Redesigning a nanobody against a WGR domain-containing protein

The target is a WGR domain-containing protein from Hyphomicrobiales: MKIIAIRPAYAGAGKPLLAHFDVELHGSLRLYGLALRKTPDGRLRIIAPNANGKHAATFAPELADEITKAARVALSEGHPAYART

The starting nanobody, numbered sequentially along its chain, is: QVQLVESGGGLVQPGGSLRLSCAASGFTSDIYVMAWFRQAPGKEREGVSWLNLILDETTYVDSVKDRFTISRHNANNTVYLQMNMLKPEDTAIYYCAAVSLNNRSRPRGRIDYWGQGTQVTVSS

Backbone model:
Amino acid sequence: MKIIAIRPAYAGAGKPLLAHFDVELHGSLRLYGLALRKTPDGRLRIIAPNANGKHAATFAPELADEITKAARVALSEGHPAYART
Amino acid sequence: QVQLVESGGGLVQPGGSLRLSCAASGFTSDIYVMAWFRQAPGKEREGVSWLNLILDETTYVDSVKDRFTISRHNANNTVYLQMNMLKPEDTAIYYCAAVSLNNRSRPRGRIDYWGQGTQVTVSS
């Protein structure tokens, strides 16, 4: 899967919303406007896109974990510690 | 487009402490990582500490763990490096660095912006 775009929320320190993002699944499906949130215990969680006050999708736990990991990796790929010069 | 200005360097005795500051200005809205690097005389520049501004996560090179703390100001684009229990081997020019989100032309792992550096000298 591929993260297409990430838009930081910049809601302030301690606010749970971190970003909105768009994802492509298996080259076949694109989802736009997912939310990345931090739970009170520090874990990351995704929220499906909103449509008329409802979530536009639900995810099996394994897929939700994969999408969450991909979003985290995309935010970490430019991290200097992992890319020694 | 983004300017980084370090301050807080100086001369300190072994076991002492210093706090470095890095103020970021300009078009900072895409900056998602701020970091500290250092370069000792005759050595290559090395990473010291990193702060992911979106994930609010920190990383340290092993040689400074439990002695250095990276943090940020709540309200602006200022990042700090609190350096405690300083050793002579910490002597170096310390550079602030920043990475921009969505810079498609940047090779992976390269820094987008560098500060000019601030000297830290740990000596008796």

Every structure and binding outcome here comes from computation rather than experiment.

What does L101A do in the binder's CDR3 loop? Predicted binding is much weaker. Leu101 rests against the target's Ile6 and Pro8, and with alanine there the nanobody cannot be placed reliably. A methyl group is probably too small to cover this hydrophobic patch.

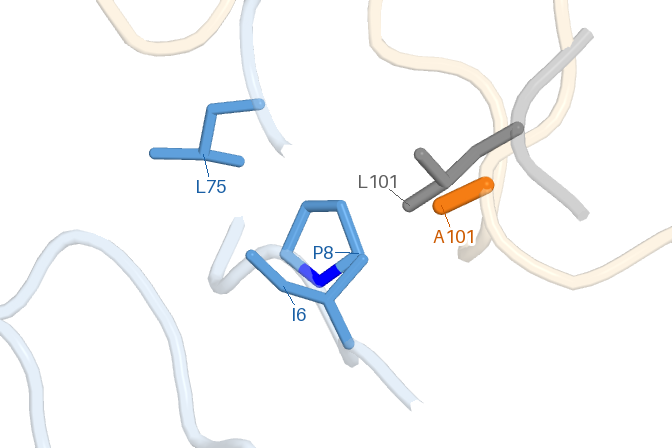
L101A, with the old side chain in gray, the new one in orange and target residues Ile6, Pro8 and Leu75 in blue. Only one of the repeated predictions is pictured each time, with dashes for its possible hydrogen bonds; the discussion ignores those that don't recur across predictions.

How does L55E fare in CDR2? It scores far below the parent sequence, meaning the best design so far. Leu55 lies against target Leu75 while its backbone hydrogen-bonds to target Lys38, but the mutant has no dependable binding position. Burying a charge against a leucine is likely to be costly.

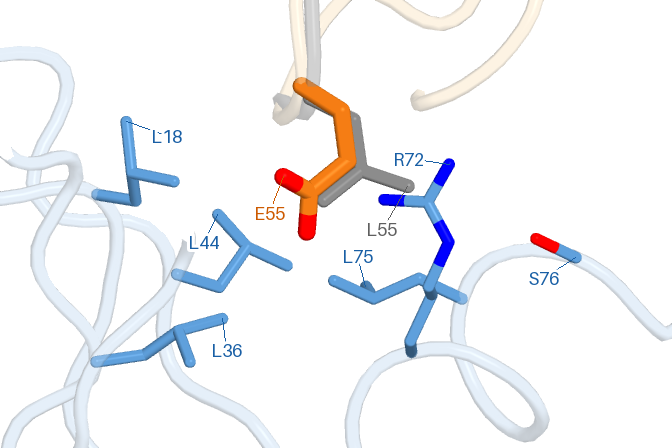
L55E laid onto the parent's pose, near target Leu18, Leu44, Arg72 and Leu75.

What about D56E/L101F, in CDR2 and CDR3? This mutant comes out far ahead in the prediction and becomes the parent sequence. Asp56 only grazes target Lys38, whereas the longer Glu56 hydrogen-bonds to the backbone of target Gly14. Phe101 keeps the target's Ile6 and Pro8 and also reaches its Leu75. Elsewhere, binder Leu55 meets target Arg72, while binder Ser29, Tyr32 and Thr59 lose interactions with target Tyr10, Gly78 and His79, respectively. Extra reach may help at both sites, but this pair alone cannot apportion the credit.

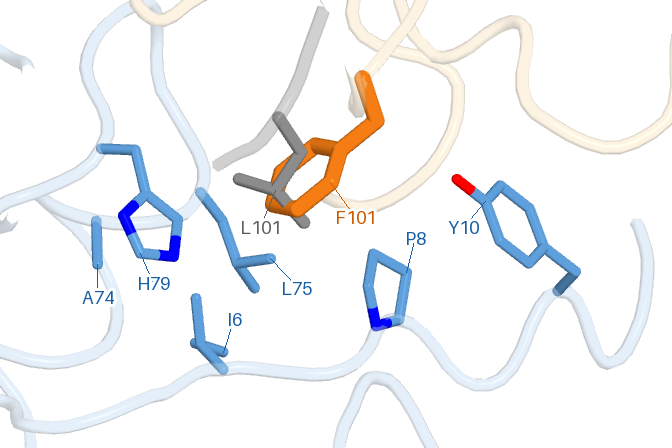
L101F with target Ile6, Pro8, Tyr10 and Leu75.

Does S29P in CDR1 make a difference? Predicted binding is stronger, and the proline is carried forward. Both serine and proline merely brush target Tyr10, so the contacts do not explain the gain. Proline may stiffen the loop in a useful shape.

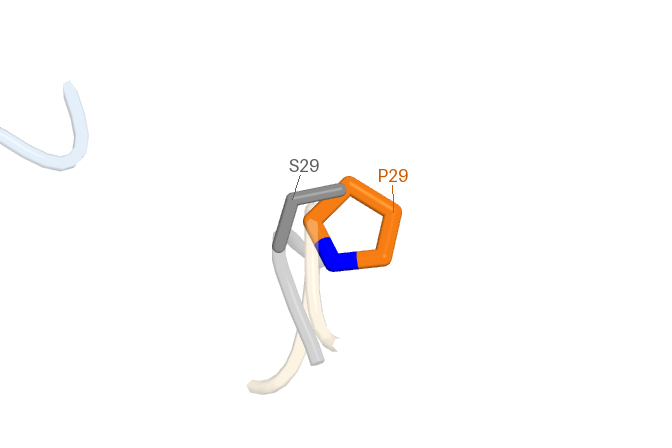
S29P, with no target residue close enough to be drawn.

What happens next door with D30A? The mutant scores below the parent sequence. Asp30 sits against target Tyr10, while Ala30 makes a backbone hydrogen bond to it instead. That bond apparently does not make up for the lost side chain.

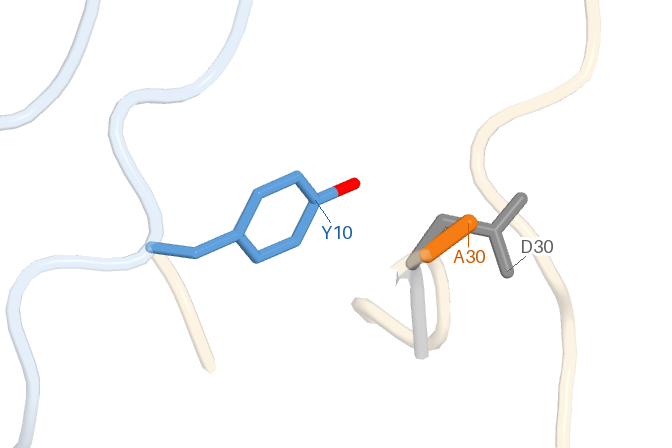
D30A beside target Tyr10.

How does CDR2 respond to E57G? Predicted binding weakens. Glu57 forms a salt bridge with target Arg72, and glycine makes no lasting contact, although binder Leu55 picks up target Ser76. The cause could be the missing charge or the looser backbone that glycine allows.

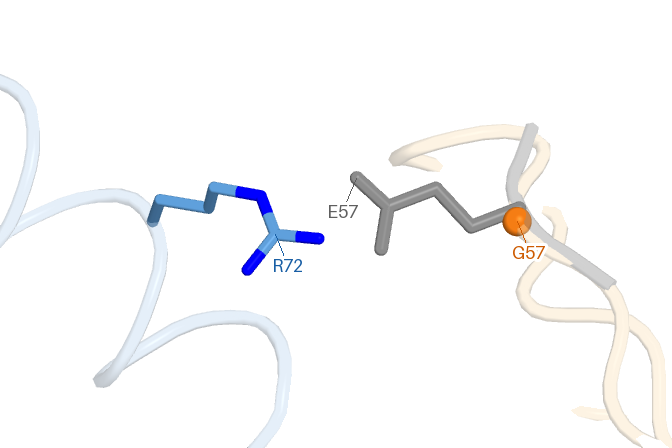
E57G beside target Arg72.

What comes of I31R/Y32F in CDR1? The pair falls far behind in the prediction. Ile31 skims target Tyr10, and Arg31 does little more, skimming Pro8 as well. Phe32, lacking a hydroxyl, loses the hydrogen bond from Tyr32 to the backbone of target Glu77. The nanobody shifts: its Trp50 meets target Gly78, its Ile54 leaves target Tyr10, and its own framework Arg72 leaves target Ala13. Either replacement could be responsible.

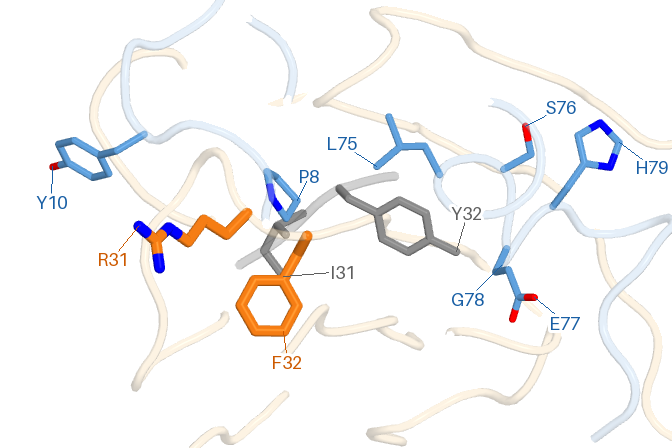
I31R/Y32F with target Pro8, Tyr10 and the stretch from Leu75 to His79.

And V99A/S100K in CDR3? Predicted binding is much weaker. Alanine gives up the light touch of Val99 on target Pro80, neither serine nor lysine at position 100 holds a target contact, and binder Arg72 parts from target Ala13. These small changes hardly explain so large a drop, which may reflect an altered loop shape.

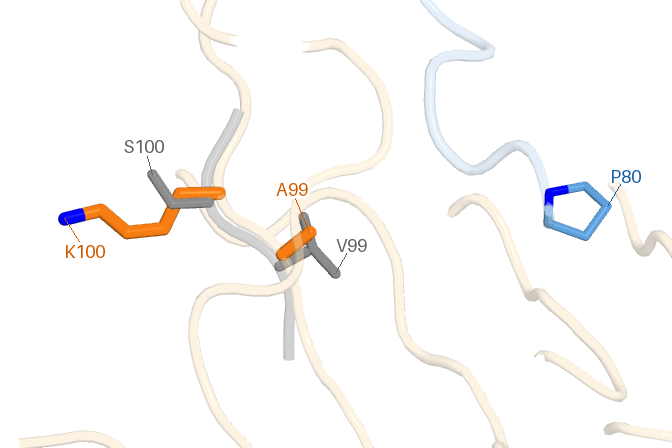
V99A/S100K near target Pro80.

What does Y32F do alone? It scores about level with the parent sequence, which keeps Tyr32. The ring now leans on target Glu77 in place of the hydrogen bond, and binder Phe37 and Ile111 gain contact with target Ala83. The hydroxyl seems dispensable, so the earlier I31R/Y32F loss points to the arginine, alone or in combination.

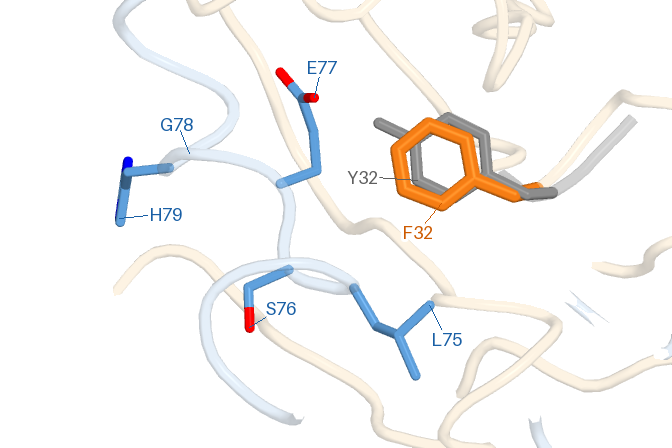
Y32F beside target residues Leu75 to His79.

What if F101L restores the original leucine? The mutant scores far below the parent sequence. Leu101 still touches target Ile6 and Pro8 but no longer Leu75, and binder Glu56 loses the salt bridge it makes with target Lys38 in the current parent. New backbone hydrogen bonds from binder Asp30 and Ile31 to target Tyr10 do not compensate, nor does binder Tyr32 meeting target Leu75. This isolates a benefit of phenylalanine, whose broad ring plausibly fills the hydrophobic patch better.

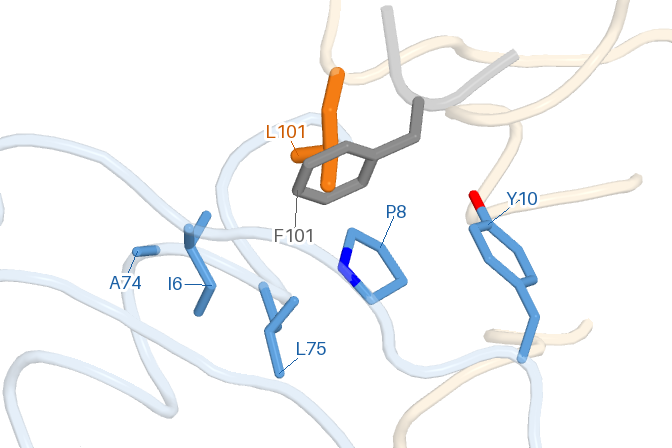
F101L with target Ile6, Pro8 and Leu75.

How does D30N, which keeps the shape but removes the charge, compare? It comes out behind in the prediction. Asn30 lies against target Tyr10 as Asp30 does and even adds a backbone hydrogen bond, so the contacts offer no explanation. Since alanine also loses ground, the negative charge may matter.

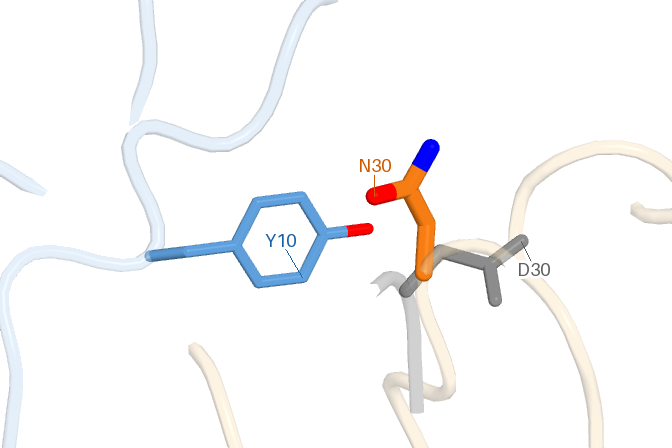
D30N beside target Tyr10.

What is the effect of E56P in CDR2? Predicted binding is far weaker. Glu56 hydrogen-bonds to the backbone of target Gly14 and pairs with target Lys38, whereas proline scarcely reaches the lysine. The nanobody shifts, and its Arg72 loses target Ala13. Proline's side chain can supply neither polar interaction and may also distort the loop.

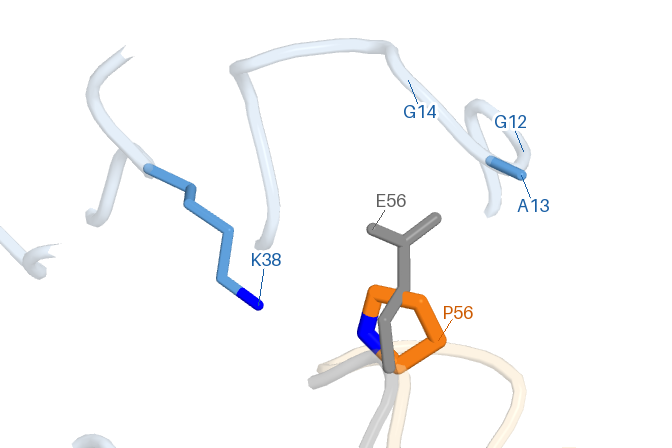
E56P with target Gly12, Ala13, Gly14 and Lys38.

Where does L55F land? It scores far below the parent sequence. Leu55 nestles against target Arg72 and Leu75 with its backbone bonded to target Lys38, while the mutant yields no trustworthy arrangement of the complex. With both glutamate and phenylalanine disfavored, the site seems to select for shape as well as hydrophobicity.

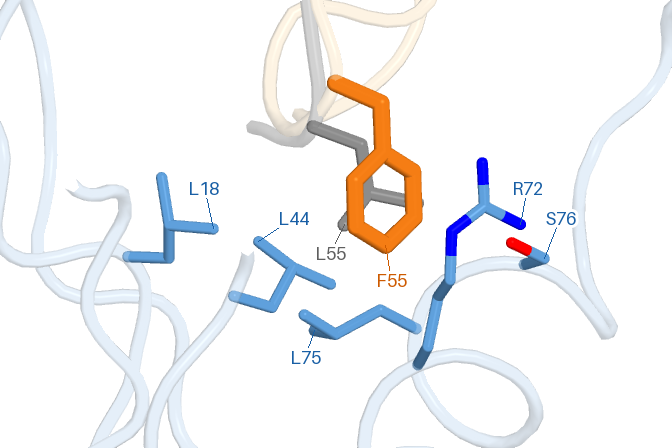
L55F among target Leu18, Leu44, Arg72, Leu75 and Ser76.

What follows from reversing a charge with E56K? The mutant comes out far behind in the prediction. The bonds to target Gly14 and Lys38 give way to a glancing contact between the two lysines. Binder Arg72 also loses target Ala13, though binder Phe37 gains target Ala83. Like charges probably repel here, and the proline result also fits a need for an acidic side chain.

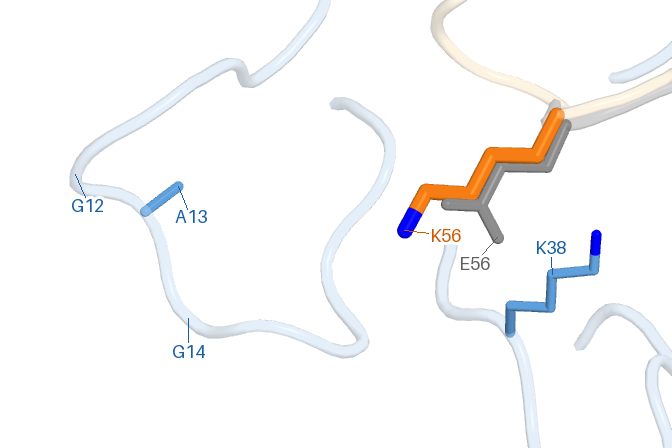
E56K with target Gly12, Ala13, Gly14 and Lys38.

How does V33W play out in CDR1? Predicted binding is stronger, and this mutant becomes the parent sequence. Val33 touches only target Pro80, but Trp33 spreads across the target's Ser76, Gly78, His79 and Pro80 and hydrogen-bonds to the backbone of its Glu77. Binder Trp50 adds a hydrogen bond to the Pro80 backbone, and binder Leu55 and Glu56 gain target Ser76 and Ala13, respectively, while binder Phe101 lets go of target Leu75. The indole likely suits this loop because it offers both a wide surface and a hydrogen-bond donor.

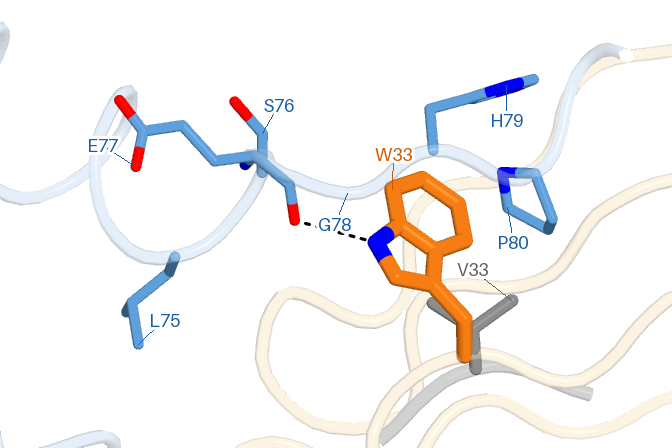
V33W beside target residues Leu75 to Pro80.

What does E57A change? Predicted binding is about the same, and Glu57 stays. Alanine loses the salt bridge to target Arg72 with nothing in its place, and binder Glu56 slips off target Ala13. The bridge thus looks optional. Glycine's earlier cost may have come from flexibility, although that comparison uses a parent without Trp33.

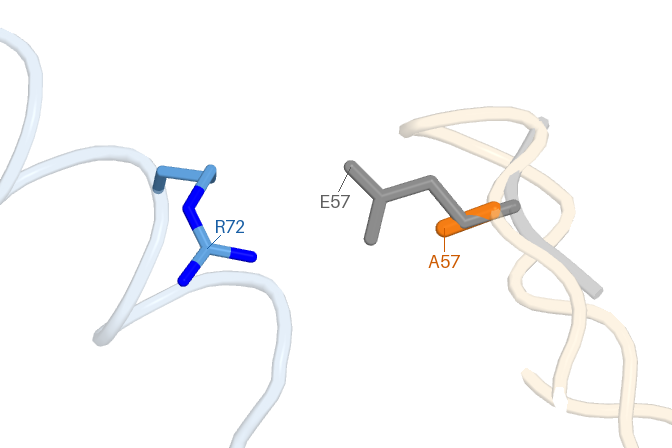
E57A beside target Arg72.

How does F101L fare with Trp33 in place? It again scores far below the parent sequence. Here Phe101 rests only on target Pro8, while Leu101 touches both Ile6 and Pro8. Binder Pro29 gains a backbone hydrogen bond to target Tyr10, binder Tyr32 meets target Leu75, and binder Glu56 loses target Ala13. These contacts do not account for the drop, but they suggest that the ring's value goes beyond reaching Leu75.

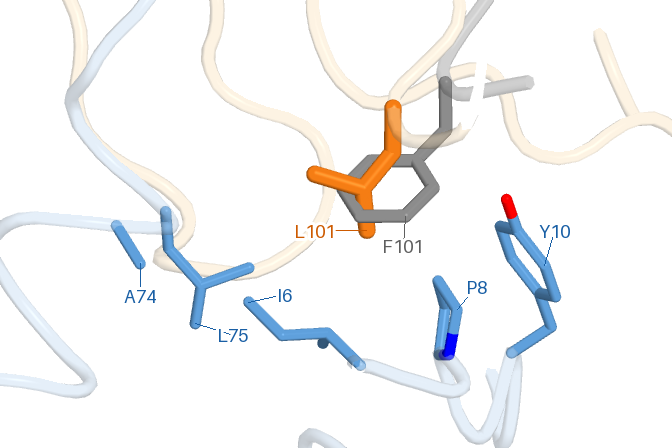
F101L with target Ile6, Pro8, Tyr10, Ala74 and Leu75.

The best design overall carries S29P/V33W/D56E/L101F. Its predicted binding is much stronger than that of the starting nanobody, and its interface is modelled with confidence.

Its sequence is: QVQLVESGGGLVQPGGSLRLSCAASGFTPDIYWMAWFRQAPGKEREGVSWLNLILEETTYVDSVKDRFTISRHNANNTVYLQMNMLKPEDTAIYYCAAVSFNNRSRPRGRIDYWGQGTQVTVSS

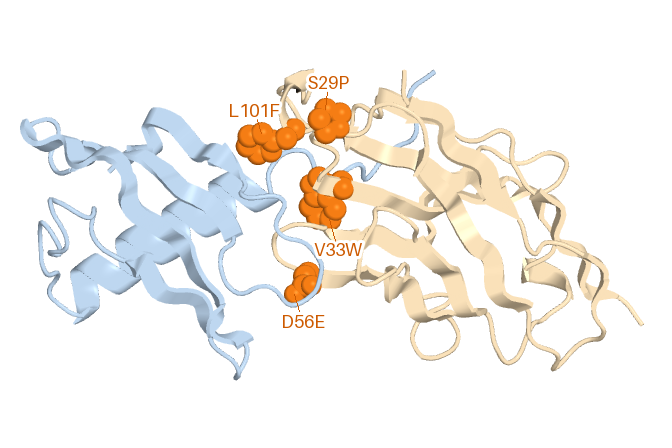
The final complex, with the target in pale blue, the binder in pale orange and the side chains that differ from the start as orange spheres.

What does this target want from a binder? The predictions favor large aromatic side chains at two binder positions: phenylalanine at 101 against target Pro8, and tryptophan at 33 along the target's Ser76 to Pro80. In CDR2 they favor leucine at 55 against target Arg72 and Leu75, and glutamate at 56 to engage target Gly14 and Lys38. Near target Tyr10, they prefer proline at 29 and aspartate at 30. Binder Trp50, Asn52, Ile54 and Ile111 also line the modelled interface, though no mutant tests them.

The binder's Tyr32 hydroxyl and Glu57 salt bridge each appear negotiable. The predictions argue against alanine or leucine at 101, glutamate or phenylalanine at 55, proline or lysine at 56, alanine or asparagine at 30, glycine at 57, and the pairs I31R/Y32F and V99A/S100K.